Mutating a minibinder against a DUF2004 protein

The target is a DUF2004 domain-containing protein from Pseudoalteromonas: MEKLLKLIDKHLEDSEVVRFLNDYSLQFEHDDDEYYISFTDIGLEIIADDDKRINTVFISSLSKGAIKEYSPIIKGVNFRSSRAEVRNVMGIPTKSGNPLADTILEPTAGYDRYDNEQYAIHFEYNSENSTISLITLMSVNDAP

The starting binder is an 80-residue minibinder: MSKELEVEIVRELVREMGRKNPLKPSPDTIIDISVYKIEKEGLTLAEVIERMIDEAGRKETRNSLGMIKFLKEALAEVRQ

Structure prediction before any mutation:
Amino acid sequence: MEKLLKLIDKHLEDSEVVRFLNDYSLQFEHDDDEYYISFTDIGLEIIADDDKRINTVFISSLSKGAIKEYSPIIKGVNFRSSRAEVRNVMGIPTKSGNPLADTILEPTAGYDRYDNEQYAIHFEYNSENSTISLITLMSVNDAP
Amino acid sequence: MSKELEVEIVRELVREMGRKNPLKPSPDTIIDISVYKIEKEGLTLAEVIERMIDEAGRKETRNSLGMIKFLKEALAEVRQ
Repeated sequence: MEKLLKLIDKHLEDSEVVRFLNDYSLQFEHDDDEYYISFTDIGLEIIADDDKRINTVFISSLSKGAIKEYSPIIKGVNFRSSRAEVRNVMGIPTKSGNPLADTILEPTAGYDRYDNEQYAIHFEYNSENSTISLITLMSVNDAP
Repeated sequence: MSKELEVEIVRELVREMGRKNPLKPSPDTIIDISVYKIEKEGLTLAEVIERMIDEAGRKETRNSLGMIKFLKEALAEVRQ
């Protein structure tokens, strides 16, 4: 997981990125204004902008995939961590929300967002058991 | 801008967003809610778009991040 954070803001041709892709036998695809790897069946998606700079990584909870459920993500947080356990490790979130149903768009799940000078991390929680369902890593410059 | 024009713009906006991104609920449902907010609750088109941006920002999936970009561009055009 912390290897994935190190990809943020790296160029696609950086040796660290190339080595990561070779280890997983992955290649970027190009469509419109972005480069991407879309491996939703292994729980990983990586996005780079038109300048070939990685700005977003999505990590989904899967029992078999690039990221196993028990693999530490950040400071020992993994996909079995509860929202309370995430907050205990990560501290007070920069932004947070409870599930919201009175919406124009689709209802939203609970989330915690952690920003620092280098990146933003968004934890989305499963509504049924409050464990992590999705982690989104973003460049601080591209995070909403 | 008249409410009739705002309603026509939000219909076109949501349909275009749905062509670029999978929408839940359906585009028709989103349009119905948006039109109700403009016609009955007195929100401006810009306020409806701002609410959608806030809601999409709560999820931060690939789809929602794409919607935020699209909606911010639309908001900028509305405010010209």

All structures and binding changes described here are computed predictions, not laboratory measurements.

Is complex formation favoured or disfavoured by R58M with E60R? In the starting binder, our initial reference, Arg58 rests on the target's Leu100, Thr108 and Tyr111, while Glu60 forms a salt bridge with target Arg113 and touches His122, Met138 and Pro144. Formation is predicted to be strongly disfavoured, with no reliable bound arrangement. An arginine facing Arg113 may be repelled, though the two mutations cannot be judged separately.

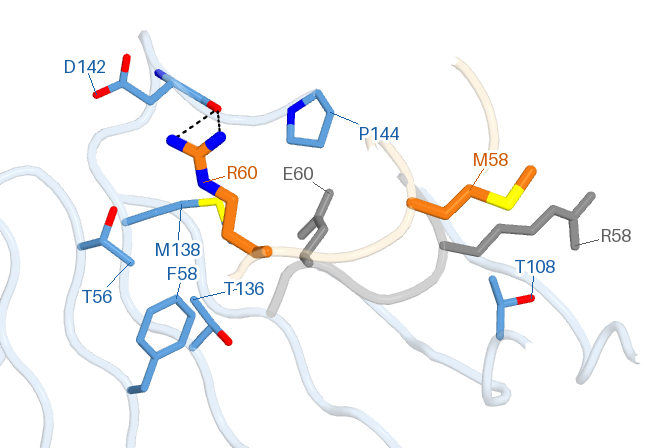
R58M and E60R, with old side chains gray, new ones orange and target residues blue, including Thr108, Thr136, Met138 and Pro144. These views use one predicted model apiece and draw its polar contacts as dashes; the text follows the consensus of the predictions, so the two can differ.

If the binder carried V48T and M52R, would its predicted binding get stronger? Its Val48 only grazes target Ile104, whereas Met52 lies against both Ile104 and Leu105. No, binding is predicted to weaken greatly, and the binder has no dependable placement. Pressing a charge against two hydrophobic side chains is a plausible cause.

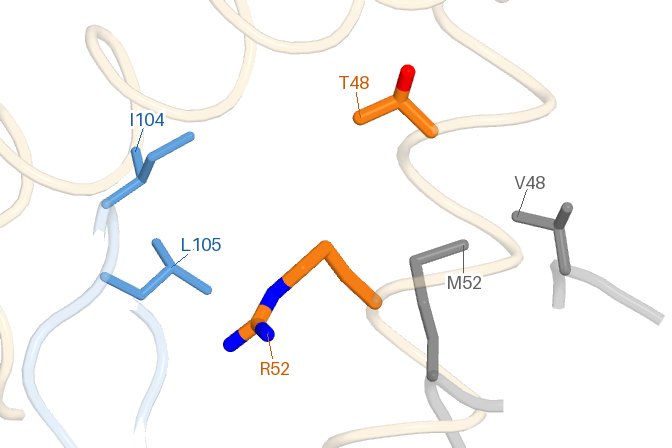
V48T and M52R beside target Ile104 and Leu105.

Does I30D improve on the reference, where Ile30 in the binder's second helix touches target Leu105? No, predicted binding declines. Aspartate still reaches Leu105, but binder Pro25 loses its contact with that residue, and binder Lys24 loses its backbone hydrogen bond to target Glu106. A carboxylate probably suits this oily spot poorly and unsettles the neighbouring binder loop.

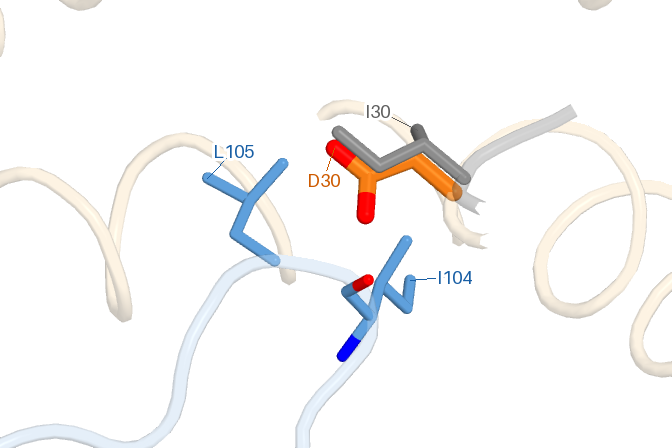
I30D beside target Ile104 and Leu105.

Were the binder to carry R62L, how would it fare? Arg62, in its fourth helix, forms salt bridges with target Glu34 and Glu45 and leans on target Ile47 and Phe58. It would likely fare far worse than the reference, as no convincing complex emerges. Leucine can offer hydrophobic contact but cannot pair with acids, which suggests that the charge matters here.

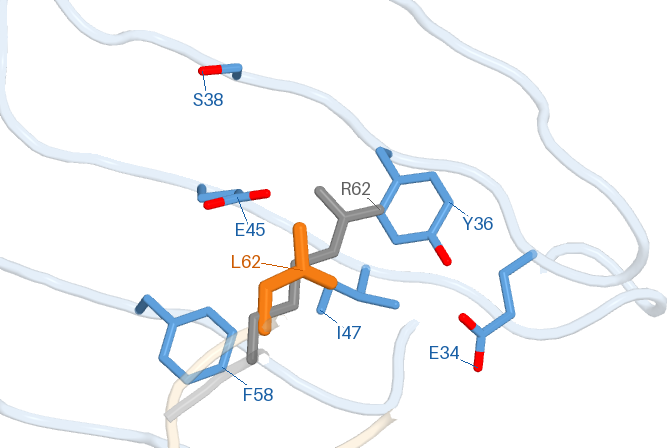
R62L among target Glu34, Tyr36, Glu45, Ile47 and Phe58.

Is A56G harmful or helpful to the complex? Ala56, in the binder's third helix, makes only glancing contact with target Leu105. The mutation is predicted to be harmful. Glycine keeps the same faint contact, so the contacts do not explain the loss. Its flexibility may make the helix less stable.

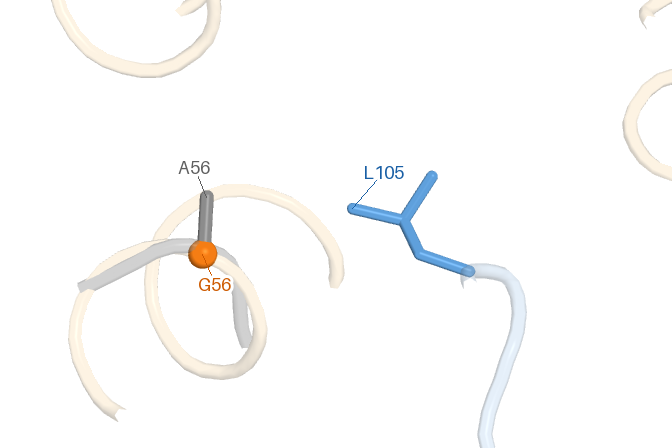
A56G next to target Leu105.

Do R58F and T61D together favour or disfavour complex formation? Binder Arg58 lies on the target's Leu100, Thr108 and Tyr111, and Thr61, in the loop after the third helix, touches target Leu134. Formation is predicted to be favoured, and this variant becomes the reference. The new phenylalanine keeps the arginine's partners, while Asp61 only brushes target Phe58 and Leu134. Binder Lys59 loses its salt bridge to target Glu106, and binder Glu60 leaves target Met138. An aromatic ring may suit the largely nonpolar patch better, but either mutation could be responsible.

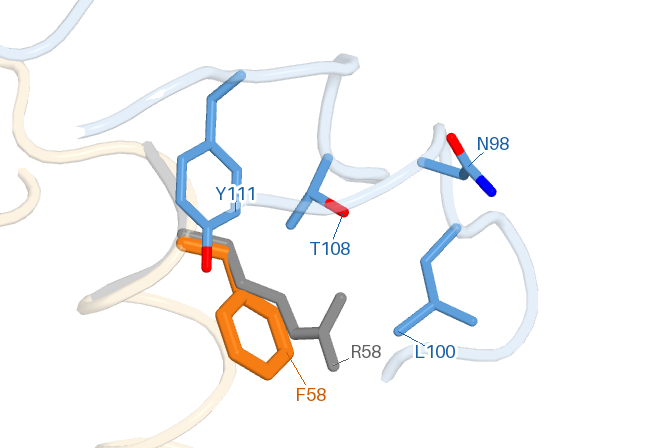
R58F among target Asn98, Leu100, Thr108 and Tyr111.

Would modelled binding get stronger with K69N, given that Lys69 in the binder's fourth helix has no lasting contact with the target? No, it is predicted to weaken sharply. Asparagine makes no lasting contact either. Elsewhere, binder Arg62 stops resting against target Glu45, while the gains include a salt bridge from binder Lys37 to target Asp102. These shifts do not explain so large a loss, although asparagine's low helix propensity might contribute.

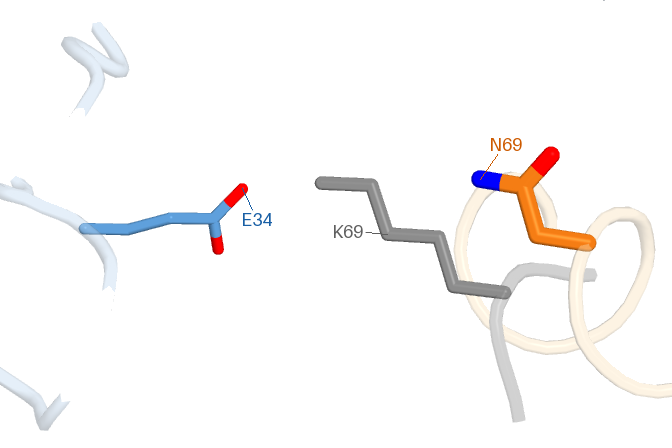
K69N shown with target Glu34.

Is a variant with K37A and E55L predicted to bind better than the reference? Binder Lys37 touches target Ile104, and binder Glu55 sits against Thr103 and Ile104 while hydrogen bonding to the backbone of Ile104 and Leu105. No, predicted binding falls steeply, leaving no trustworthy bound structure. A leucine side chain cannot make those hydrogen bonds and alanine has little reach, so both mutations may loosen the hold on this target loop.

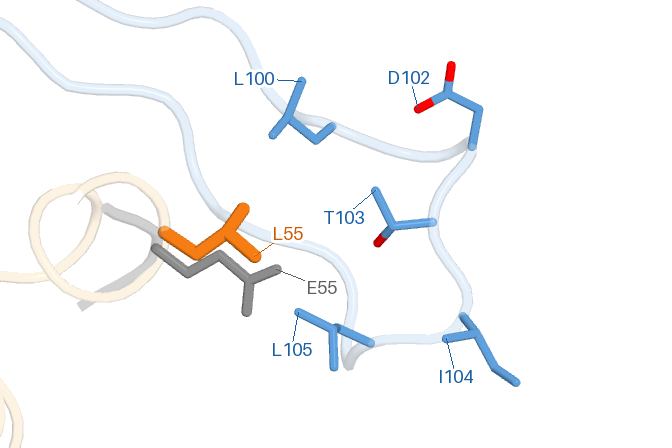
E55L beside target Asp102, Thr103, Ile104 and Leu105.

How would the binder fare with A56K, which replaces the alanine that skims target Leu105? It would likely do far worse than the reference, and it finds no clear position on the target. Since glycine is also unfavourable, this site seems to prefer a small, helix-forming residue, and it may lack room for a long, charged one.

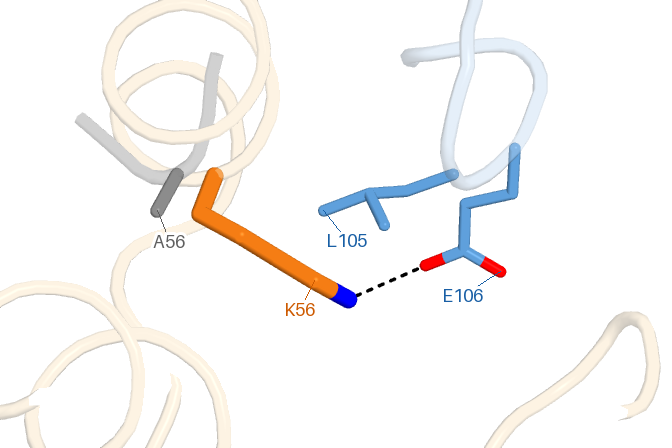
A56K near target Leu105 and Glu106.

Does E60L harm or help the complex? In the reference, binder Glu60 pairs with target Arg113, hydrogen bonds to His122, touches His122 and Pro144, and has a backbone hydrogen bond with Thr136. The mutation is predicted to help greatly, and this variant becomes the reference. Leu60 keeps the backbone bond and nestles against His122, Thr136 and Pro144. Binder Lys37 also gains a salt bridge to target Asp102, while binder Arg62 loses its packing against target Glu45. Nonpolar contact at position 60 appears to be worth more than the salt bridge, perhaps because partly burying a charge is costly.

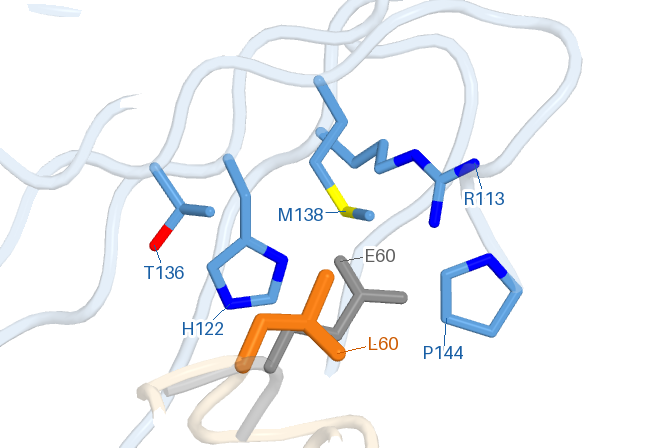
E60L among target Arg113, His122, Thr136, Met138 and Pro144.

Is the complex favoured or disfavoured by E55H with F58V? Binder Glu55 hydrogen bonds to the backbone of target Ile104 and Leu105, and binder Phe58 covers target Gly97, Leu100, Thr108 and Tyr111. It is strongly disfavoured in the prediction. His55 keeps the bond to Ile104 but not to Leu105, and Val58 gains target Ala109 while losing Gly97 and Leu100. The missing bond and the smaller hydrophobic surface could each contribute.

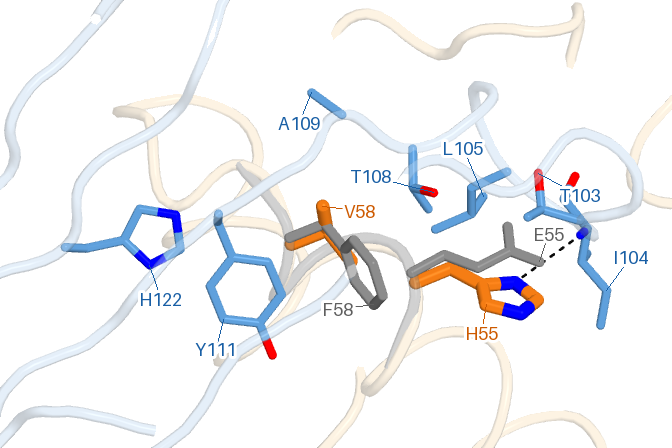
E55H and F58V with target Ile104, Leu105, Thr108, Ala109 and Tyr111.

If the binder carried E55Q alone, replacing the glutamate that holds target Thr103, Ile104 and Leu105, would predicted binding get stronger? No, it is expected to weaken. Glutamine retains both hydrogen bonds to the target backbone, but its packing moves from Ile104 to Leu105 and Thr108, and binder Glu41 comes close to the like-charged target Asp102. A charged carboxylate may be the better partner for this loop's backbone amides.

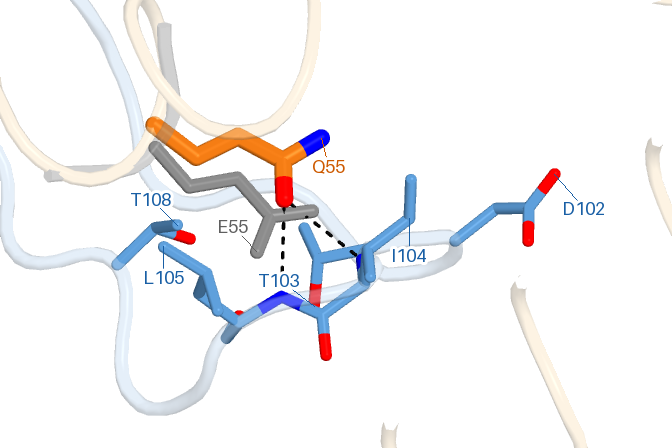
E55Q beside target Asp102, Thr103, Ile104, Leu105 and Thr108.

Does K37L improve on the reference, in which binder Lys37 pairs with target Asp102 and touches Ile104? No, predicted binding is on a par, and the mutation is not kept. Leucine gives up the salt bridge but preserves the Ile104 contact, suggesting that this charge pair is dispensable.

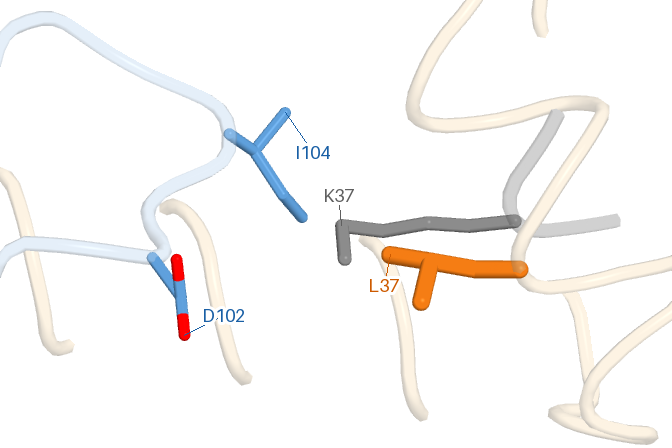
K37L near target Asp102 and Ile104.

Were the binder to carry L60S, replacing the leucine set against target His122, Thr136 and Pro144, how would it fare? Likely worse than the reference. Serine adds hydrogen bonds with target Thr136 and Glu124, and binder Arg62 gains a salt bridge to target Glu34, but position 60 no longer reaches Pro144. As with glutamate, polar interactions seem a poor substitute for leucine's nonpolar bulk.

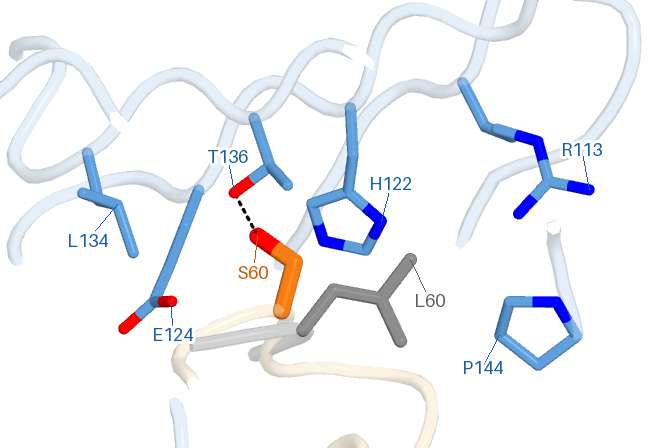
L60S among target His122, Glu124, Thr136 and Pro144.

Is V48T by itself harmful or helpful, where binder Val48 scarcely reaches target Ile104? Neither, as it is predicted to be roughly neutral, and the reference stays. Threonine makes the same marginal contact. This points to M52R as the likely source of the earlier paired loss, although the reference has changed since then.

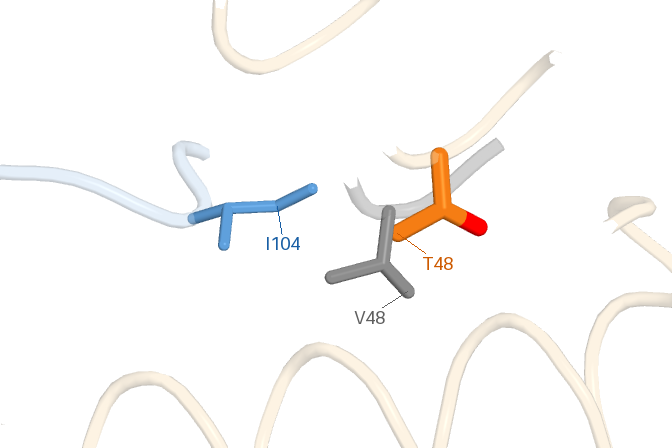
V48T next to target Ile104.

Is complex formation favoured or disfavoured by R51Y with A56L? Binder Arg51 rests on target Ile104, and binder Ala56 lightly touches Leu105. Formation is predicted to be disfavoured. Tyr51 keeps the Ile104 contact, Leu56 presses on Leu105, and binder Asp54 gains a salt bridge to target Lys95. However, binder Lys24 lets go of target Glu106, binder Phe58 leaves target Leu100, and binder Glu41 approaches target Asp102. Extra bulk at position 56 may displace its neighbours, though R51Y could share the responsibility.

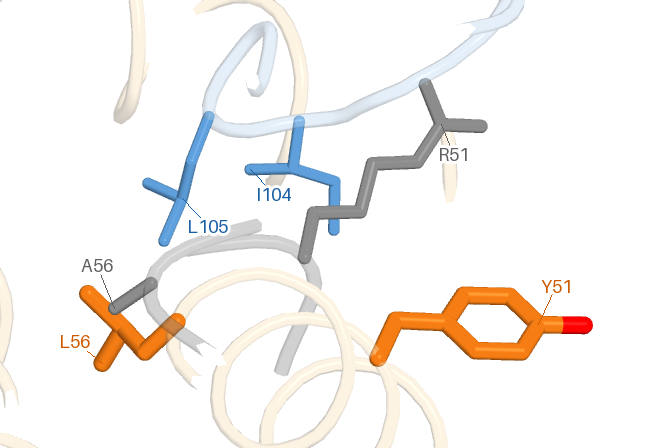
R51Y and A56L beside target Ile104 and Leu105.

The best design overall carries R58F, E60L and T61D, has a confidently modelled interface, and is predicted to bind far better than the start: MSKELEVEIVRELVREMGRKNPLKPSPDTIIDISVYKIEKEGLTLAEVIERMIDEAGFKLDRNSLGMIKFLKEALAEVRQ

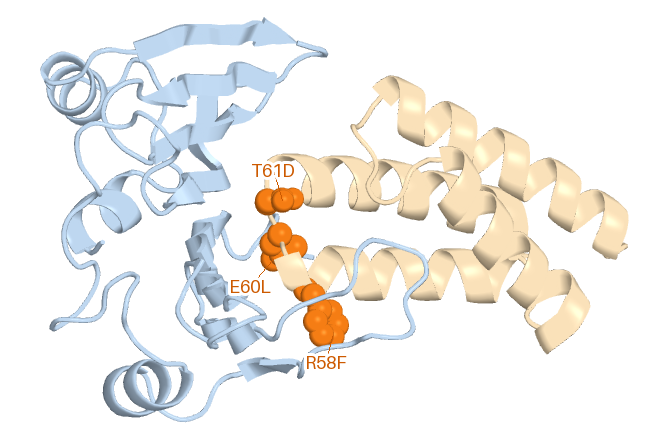
The whole final complex, with the target pale blue, the binder pale orange and the side chains that differ from the start as orange spheres.

The predictions favour a binder that surrounds the target's loop residues Ile104 and Leu105 with nonpolar surface, notably from Ile30 and Met52, and holds that loop's backbone with Glu55. Alanine is preferred at binder position 56. Binder positions 37 and 48 are more forgiving, tolerating leucine and threonine respectively.

Over the target's strands and nearby loops, the predictions most clearly favour leucine at binder position 60, against target His122, Thr136 and Pro144. They also favour phenylalanine at 58, over target Leu100 and Tyr111, in combination with Asp61. Arginine is preferred at binder position 62, where it pairs with target Glu29 and Glu45 in the final model. Binder Leu65 and Ile68 add hydrophobic contact around target Pro144, though no variant tests them.

The predictions argue against placing charges at binder positions 30 and 52, removing the charges at 55 and 62, putting glycine or a bulky residue at 56, or making 60 polar. They also favour keeping binder Lys69, which shows that a residue can matter without steadily touching the target.